A binder for this site has to cover a chemically mixed surface, where aromatic and aliphatic side chains lie among charged groups and exposed strand backbone. The target is a DUF4303 domain-containing protein from Bacillota, possibly a single domain of it, and the binder is a helical minibinder of 84 residues. All structures and binding effects described here come from computation, and none is measured.

Target sequence: MDINPVDKKNEICKLLDDLEAEYEIHAFGEMNKEYEYLEEGNICITVLNPTCQYKLYIDLEYYGEFTLSYYRWHSHYFPDDMDYEVFYNDLTAILNNTKCTENVSSKKRWIYNTLKEIKDTESYNFKVAESLPGEFVKELKKVGGSVELFFWDCNKNITIDI

Starting binder, the first lead: SKRLKLFLFHFYNFINYIFLYHFLSGDDDFDAVLTSRFSDEIAELIIEYIKKIQKLAENNSENDQAEERKYFHQLKKLMREELE

Folding the sequences together gives this model.
Amino acid sequence: MDINPVDKKNEICKLLDDLEAEYEIHAFGEMNKEYEYLEEGNICITVLNPTCQYKLYIDLEYYGEFTLSYYRWHSHYFPDDMDYEVFYNDLTAILNNTKCTENVSSKKRWIYNTLKEIKDTESYNFKVAESLPGEFVKELKKVGGSVELFFWDCNKNITIDI
Amino acid sequence: SKRLKLFLFHFYNFINYIFLYHFLSGDDDFDAVLTSRFSDEIAELIIEYIKKIQKLAENNSENDQAEERKYFHQLKKLMREELE
Repeated sequence: MDINPVDKKNEICKLLDDLEAEYEIHAFGEMNKEYEYLEEGNICITVLNPTCQYKLYIDLEYYGEFTLSYYRWHSHYFPDDMDYEVFYNDLTAILNNTKCTENVSSKKRWIYNTLKEIKDTESYNFKVAESLPGEFVKELKKVGGSVELFFWDCNKNITIDI
Repeated sequence: SKRLKLFLFHFYNFINYIFLYHFLSGDDDFDAVLTSRFSDEIAELIIEYIKKIQKLAENNSENDQAEERKYFHQLKKLMREELE
């Protein structure tokens, strides 16, 4: 069943309040160039990070989707109850540092970015997703690269050479 | 709706792998692939998006989230219109 993402604003704000997060709510018509992309009815909730300059962005689209953005990573969630549950769990997990963004680059250039559940950073082992072509794995190993784990608590961040 | 879900599915699969496909193809081959599959306007926006992001990354400057987000949302809007 389709839902309107904007209707979840209060529930999302309650979650942020319970996690003691600081956030801003931005809407269409603001005189701030950062939020000029917002269309009528749409909302962005910007979560401020106490440990570094990087913010988490929650876009609620009246005729669209939920979008969650942190560091180099974006994820999109269908406007239905099932995907809202996934969005809510991902948001919670990022803010609790149980998930981080996994950012792959080579020679400083972006290659891809994902979300990763991390229970123990000492046991982390980078593995290219099985859905990616085997030629990518071969090429990445040939040219070399790096993987950056980027947490909400930036003091936990890790960079690993491939 | 079904149309919205189809758009979101295609956009996410494309945008999540756009840098990967550019990495594997190289500049010359990637430009040709884009112009064979998208209108010139959309292909130019995709190329500009990639160049802007990689410029931010290469300069080792602070990740300018505002600028990246502007181009991301601009691209998303135009691709949604093209696929409708």

Every mutation is in the binder, and the residues it is said to contact belong to the target.

The first trial is Glu62Met/Gln65Glu/Arg69Val/Lys76Val. Glu62 only grazes the target, while in helix 5 Gln65 hydrogen-bonds to the Lys55 backbone, Arg69 forms a salt bridge with Asp59, and Lys76 pairs with Glu61 and Glu65. With these mutations, the binder is predicted to hold the target far less firmly. No reliable pose emerges. Removing two positive charges and adding a negative one beside an acidic surface is a plausible cause.

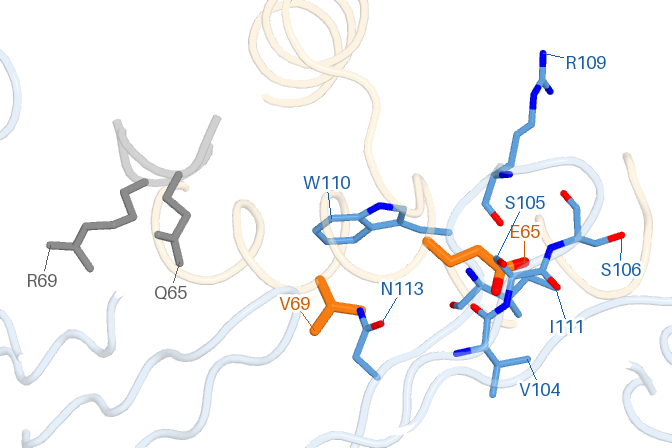
Gln65Glu and Arg69Val laid onto the earlier pose, with target Arg109, Trp110 and Ile111; old side chains are gray, new ones orange and target residues blue. In every panel, a dashed line is a polar contact in that particular model; the text goes by what most predictions agree on, which may be fewer bonds.

Next is Leu8Ile/Tyr12Phe/Arg69Gln. Leu8 packs against Glu65 and Phe78, Tyr12 against His76, and Arg69 bonds to Tyr37 as well as Asp59. Introduced into the binder, the set compromises predicted affinity. Phe12 keeps its contact, but Ile8 has no stable partner, and Gln69 exchanges both bonds for one to Ser69. Either loss could contribute.

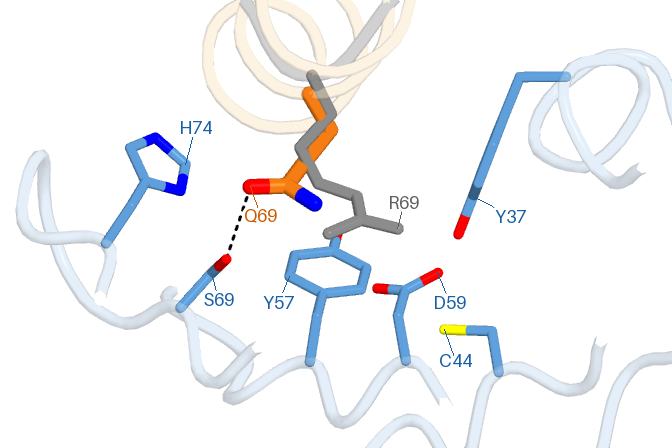
Arg69Gln with target Tyr37, Tyr57, Asp59 and Ser69.

In Leu4Met/Leu20Val/Gln65Glu/Ala66Gly, the original residues lie against Gly64 and Pro79 (Leu4), Ile111 and Phe136 (Leu20), Tyr54 and Tyr57 (Gln65), and Glu34 (Ala66). The mutations make modelled binding weaker. Val20 stays on its hydrophobic patch, but Met4 disengages. Glu65 hydrogen-bonds to Tyr57 yet sits near the target's Glu34, where like charges probably repel.

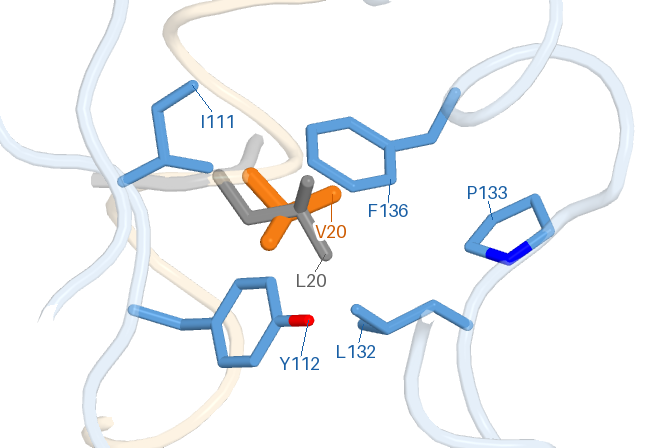
Leu20Val with target Ile111, Leu132 and Phe136.

Ser1Asp/Leu8Ile/Arg69Ser alters a terminal serine that brushes Asp2, the leucine on Phe78 and the arginine paired with Asp59. The computed verdict is strongly unfavorable, with no trustworthy pose. Serine may be too short to replace arginine's bonds, though the other mutations could share the blame.

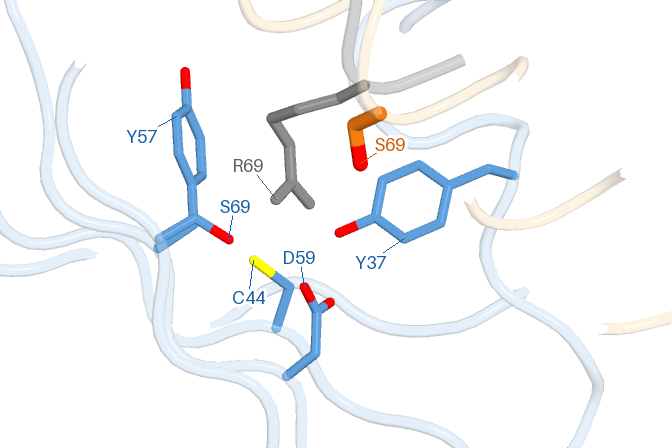
Arg69Ser with target Tyr37, Tyr57 and Asp59.

Leu8Phe/Gln54Leu/Glu68Asp changes Leu8 again, along with two residues that pack on Trp110. One of them, Gln54 in helix 4, also bonds to that tryptophan's backbone. With these in place, the binder is predicted to roughly match the current lead, which is retained. All three new side chains make only glancing contact, suggesting that the original interactions are dispensable in this pose.

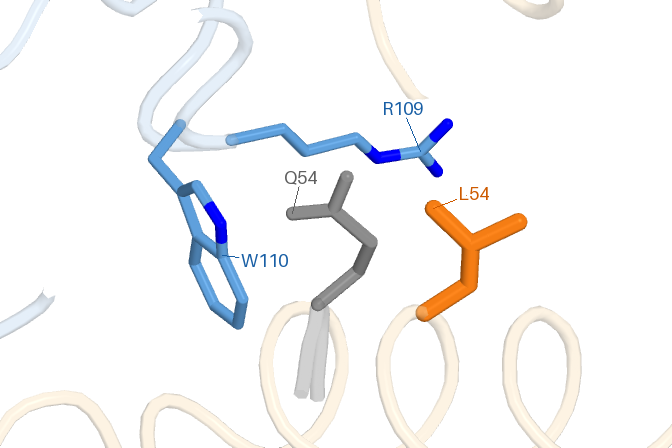
Gln54Leu with target Arg109 and Trp110.

Leu8Arg/Phe19Val/Ala66Arg replaces the leucine on Glu65 and Phe78, the helix 2 phenylalanine on Trp110 and Ile111, and the alanine on Glu34. The modelled binder holds the target less firmly. Neither arginine gains a salt bridge, despite acidic neighbors. Val19 keeps both partners, though perhaps covering less of them, and the contacts single out no cause.

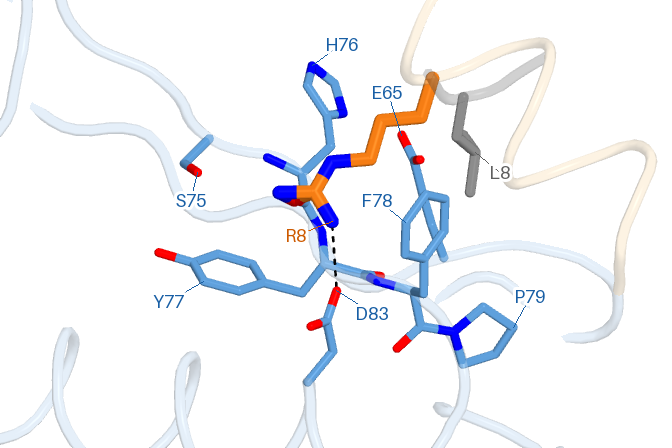
Leu8Arg with target Glu65, His76 and Phe78.

Leu4Met/Phe19Met/Glu58Ser/Lys76Met revisits Leu4 on Pro79 and Phe19 on Trp110, and changes two charged residues: Glu58, paired with Arg109, and Lys76, paired with Glu61 and Glu65. Predicted affinity is compromised. Met19 preserves the packing, but Met4 and Ser58 find no lasting contact, and Met76 rests on His76. The lost salt bridges are a likely cost.

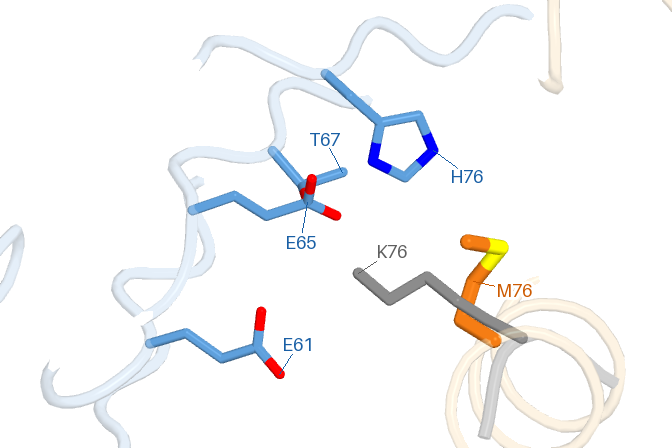
Lys76Met with target Glu61, Glu65 and His76.

In Lys5Arg/Tyr12Lys/Phe19Tyr/Glu58Trp, the outgoing residues contact Phe78 and Asp80 (Lys5), His76 (Tyr12), Trp110 and Ile111 (Phe19), and Arg109 (Glu58). The combination makes predicted binding weaker. Arg5 pairs with Asp2 and Asp80, Lys12 bonds to the His76 backbone, and Trp58 spreads over Lys107 through Arg109. These gains may fail to offset the missing Arg109 salt bridge and the binder's loss of contact between Phe23 and target Val143.

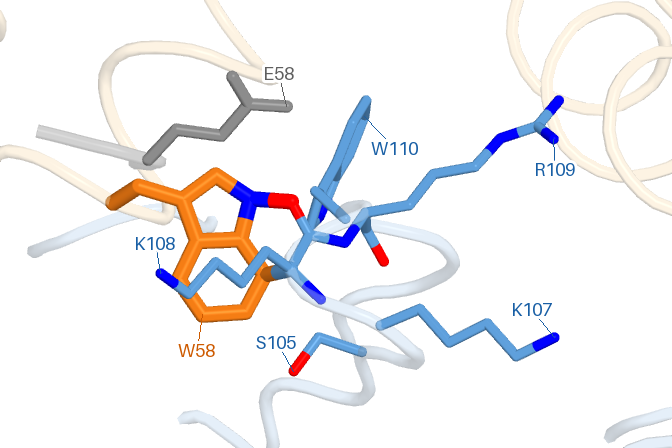
Glu58Trp with target Ser105, Lys107, Lys108 and Arg109.

Tyr12Leu/Ala57Tyr/Glu68Lys starts from Tyr12 on His76, Ala57 barely reaching Arg72, and Glu68 on Trp110. The computed verdict is unfavorable. Leu12 remains on His76, Tyr57 packs among Arg72, Arg109 and Trp110, and both it and Lys68 hydrogen-bond to Arg72. The binder's Phe23 again leaves Val143, but the contacts do not clearly explain the decline.

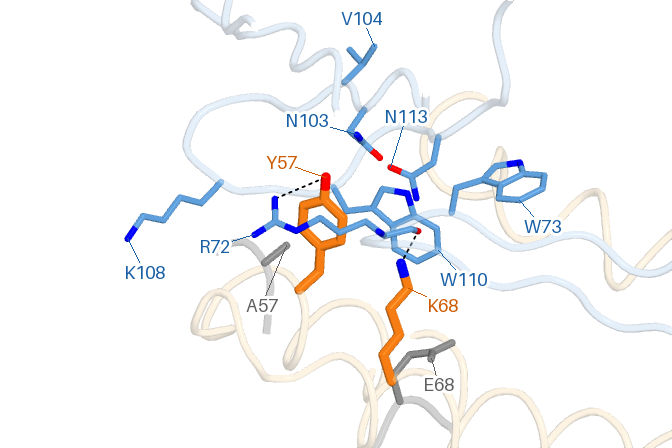
Ala57Tyr and Glu68Lys, with the old binder laid onto the new pose, beside target Arg72, Lys108 and Trp110.

The next trial is Lys2Arg/Asn16Gln/Gln54Asn. Lys2 has no steady partner, Asn16 in helix 2 skims His74 and Tyr112, and Gln54 lies on Arg109 and Trp110. With these in place, the binder is predicted to outbind the current lead, and all three are carried forward. Arg2 stays free, while Gln16 bonds to the Ile111 backbone. Asn54 keeps the Trp110 backbone bond and adds a backbone hydrogen bond with Arg72. Amides of these lengths may fit the exposed strand better, although no mutation is tested alone.

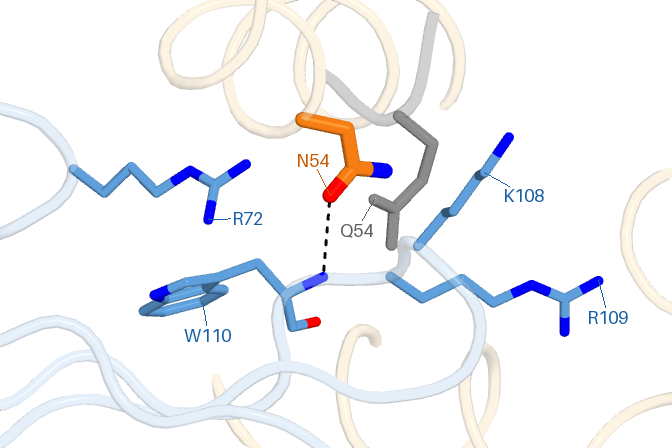
Gln54Asn with target Arg72, Arg109 and Trp110.

On this new lead comes Leu20Met/Phe23Lys/Asn60Met/Arg69Phe. Leu20 covers Leu132 and Phe136, and Phe23 nestles among Ile111, Leu140 and Val143. Asn60 hydrogen-bonds to Tyr54, and Arg69 to Tyr37. The binder is predicted to hold the target far less firmly, and no dependable pose is found. A charged lysine in the hydrophobic pocket is a likely problem, perhaps compounded by the loss of polar side chains at 60 and 69.

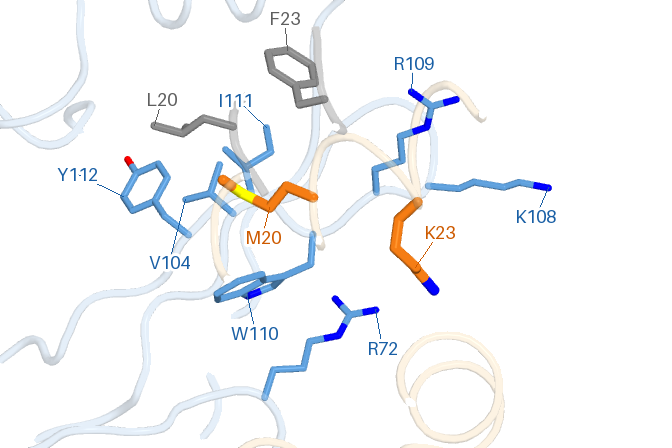
Phe23Lys and Leu20Met laid onto the earlier pose, with target Arg109, Trp110 and Ile111.

Lys5Phe/Phe19Gln/Ala57His/Arg69Gln replaces the lysine paired with Asp80, the phenylalanine on Trp110, the alanine just short of Arg72, and the arginine on Tyr37 and Tyr57. Predicted affinity improves, and this variant becomes the current lead. The pose shifts: Phe5 has no stable contact, and the binder's Arg3 takes over Asp80. Gln19 bonds to the backbone of Trp110 and Ile111, His57 packs on Arg72, and Gln69 bonds to Tyr37, Asp59 and Ser69. Since Arg69Gln earlier bonded only to Ser69 in a weaker variant, its value probably depends on the pose and accompanying mutations.

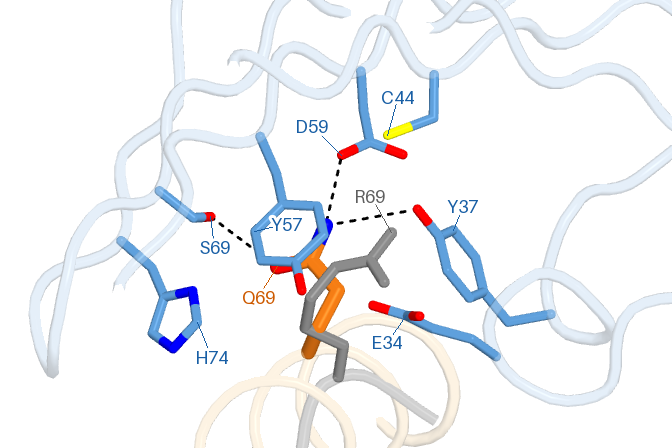
Arg69Gln with target Tyr37, Tyr57, Asp59 and Ser69.

Tyr12Trp/Gln16His/Gln69Asn/Phe72Leu follows. Tyr12 now bonds to Arg72, His76 and Asn113, Gln16 to Trp110 and Asn113, and Gln69 to Tyr37, Asp59 and Ser69. Phe72 covers Thr67, His74 and His76. The mutations make modelled binding much weaker. Trp12, His16 and Asn69 retain some packing but none of those hydrogen bonds, and Leu72 loses Thr67. The network seems to need precise reach and geometry, which similar residues do not supply.

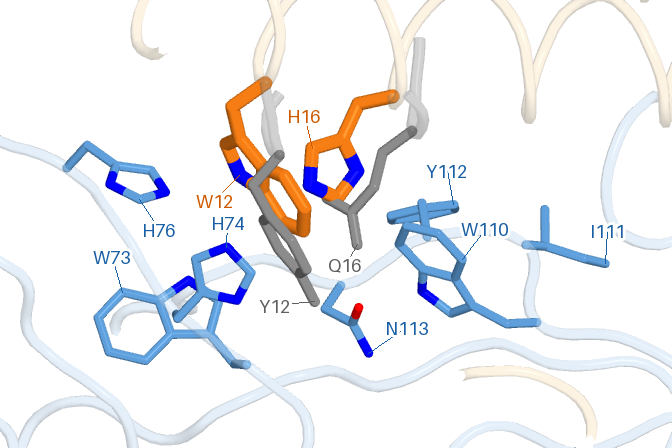
Tyr12Trp and Gln16His with target His74, Trp110, Tyr112 and Asn113.

Ile53Leu/Asp64Gly/Glu68Leu changes the isoleucine on Trp110, an aspartate with no lasting contact, and a glutamate now hydrogen-bonded to His74. The computed verdict is strongly unfavorable. Leu53 keeps Trp110 and adds Arg72, whereas Leu68 leaves His74 and only grazes Tyr71 and Arg72. That lost bond may matter, and glycine at 64 may loosen helix 5.

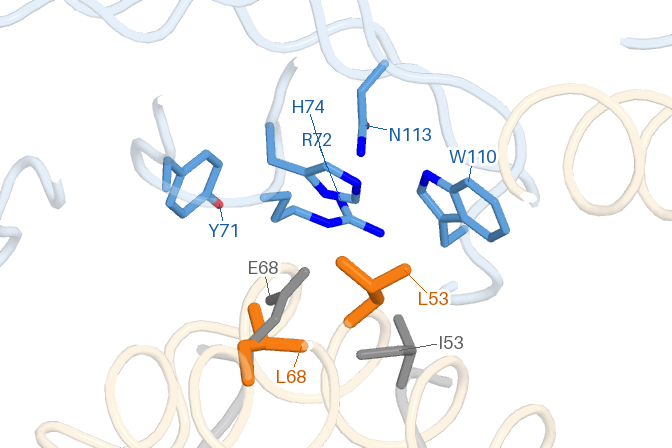
Ile53Leu and Glu68Leu with target Arg72, His74 and Trp110.

In Leu6Ile/Glu68Gln/His73Tyr, Leu6 starts on Phe78 and Pro79, Glu68 is bonded to His74, and His73 to Asp59. With these in place, the binder is predicted to fall far short of the current lead. Ile6 loses Pro79, Gln68 turns to the Arg72 backbone, and Tyr73 bonds to Thr67 instead of Asp59. The binder's Arg3 also loses Asp80. As in the previous trial, Glu68's bond is gone and helix 1 contacts are disturbed, so both may contribute.

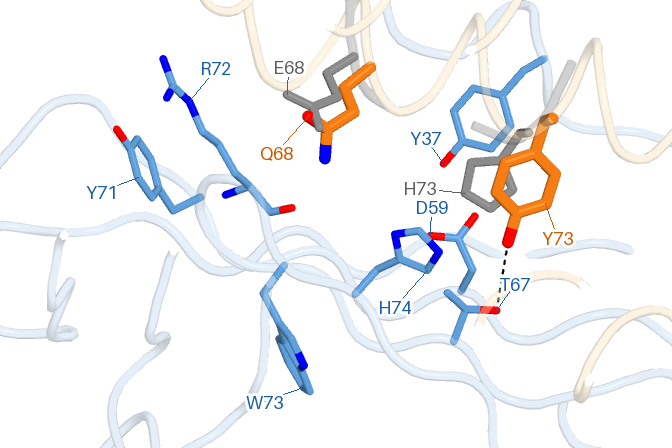
His73Tyr and Glu68Gln with target Asp59, Thr67, Arg72 and His74.

The best design overall therefore carries Lys2Arg/Lys5Phe/Asn16Gln/Phe19Gln/Gln54Asn/Ala57His/Arg69Gln. It is predicted to bind far better than the start, with a confidently modelled interface.

Final binder: SRRLFLFLFHFYNFIQYIQLYHFLSGDDDFDAVLTSRFSDEIAELIIEYIKKINKLHENNSENDQAEEQKYFHQLKKLMREELE

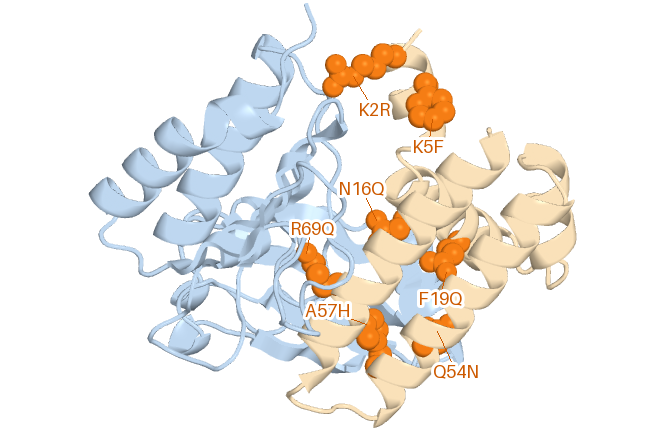
The whole final complex, with the target pale blue, the binder pale orange and side chains that differ from the start as orange spheres.

Because mutations came in groups, the preferences at individual positions remain inferences. Along helix 2, the predictions favor hydrophobic binder residues, Leu20, Phe23 and Leu24, against the patch around the target's Phe136. Beside that patch, the target strand from Trp110 to Asn113 suits hydrogen-bonding side chains: the binder's Tyr12, Gln16, Gln19 and Asn54, with Ile53 packing on the tryptophan.

Along helix 5, they favor polar residues with the reach to meet their partners: the binder's Gln65 at the Lys55 backbone, Glu68 at His74, and Gln69 and His73 at Asp59. The binder's Phe72 covers His74 and His76, and its Lys76 and Arg80 complement the acidic patch at Glu61. In helix 1, Arg3 and Leu6 hold the target loop from Phe78 to Asp80.

The predictions argue against a charge at binder position 23, an acid at 65 near the target's Glu34, and short or nonpolar replacements at 69 and 76. Extra contacts alone do not ensure better predicted binding, and even conservative mutations are risky once a hydrogen-bond network is in place.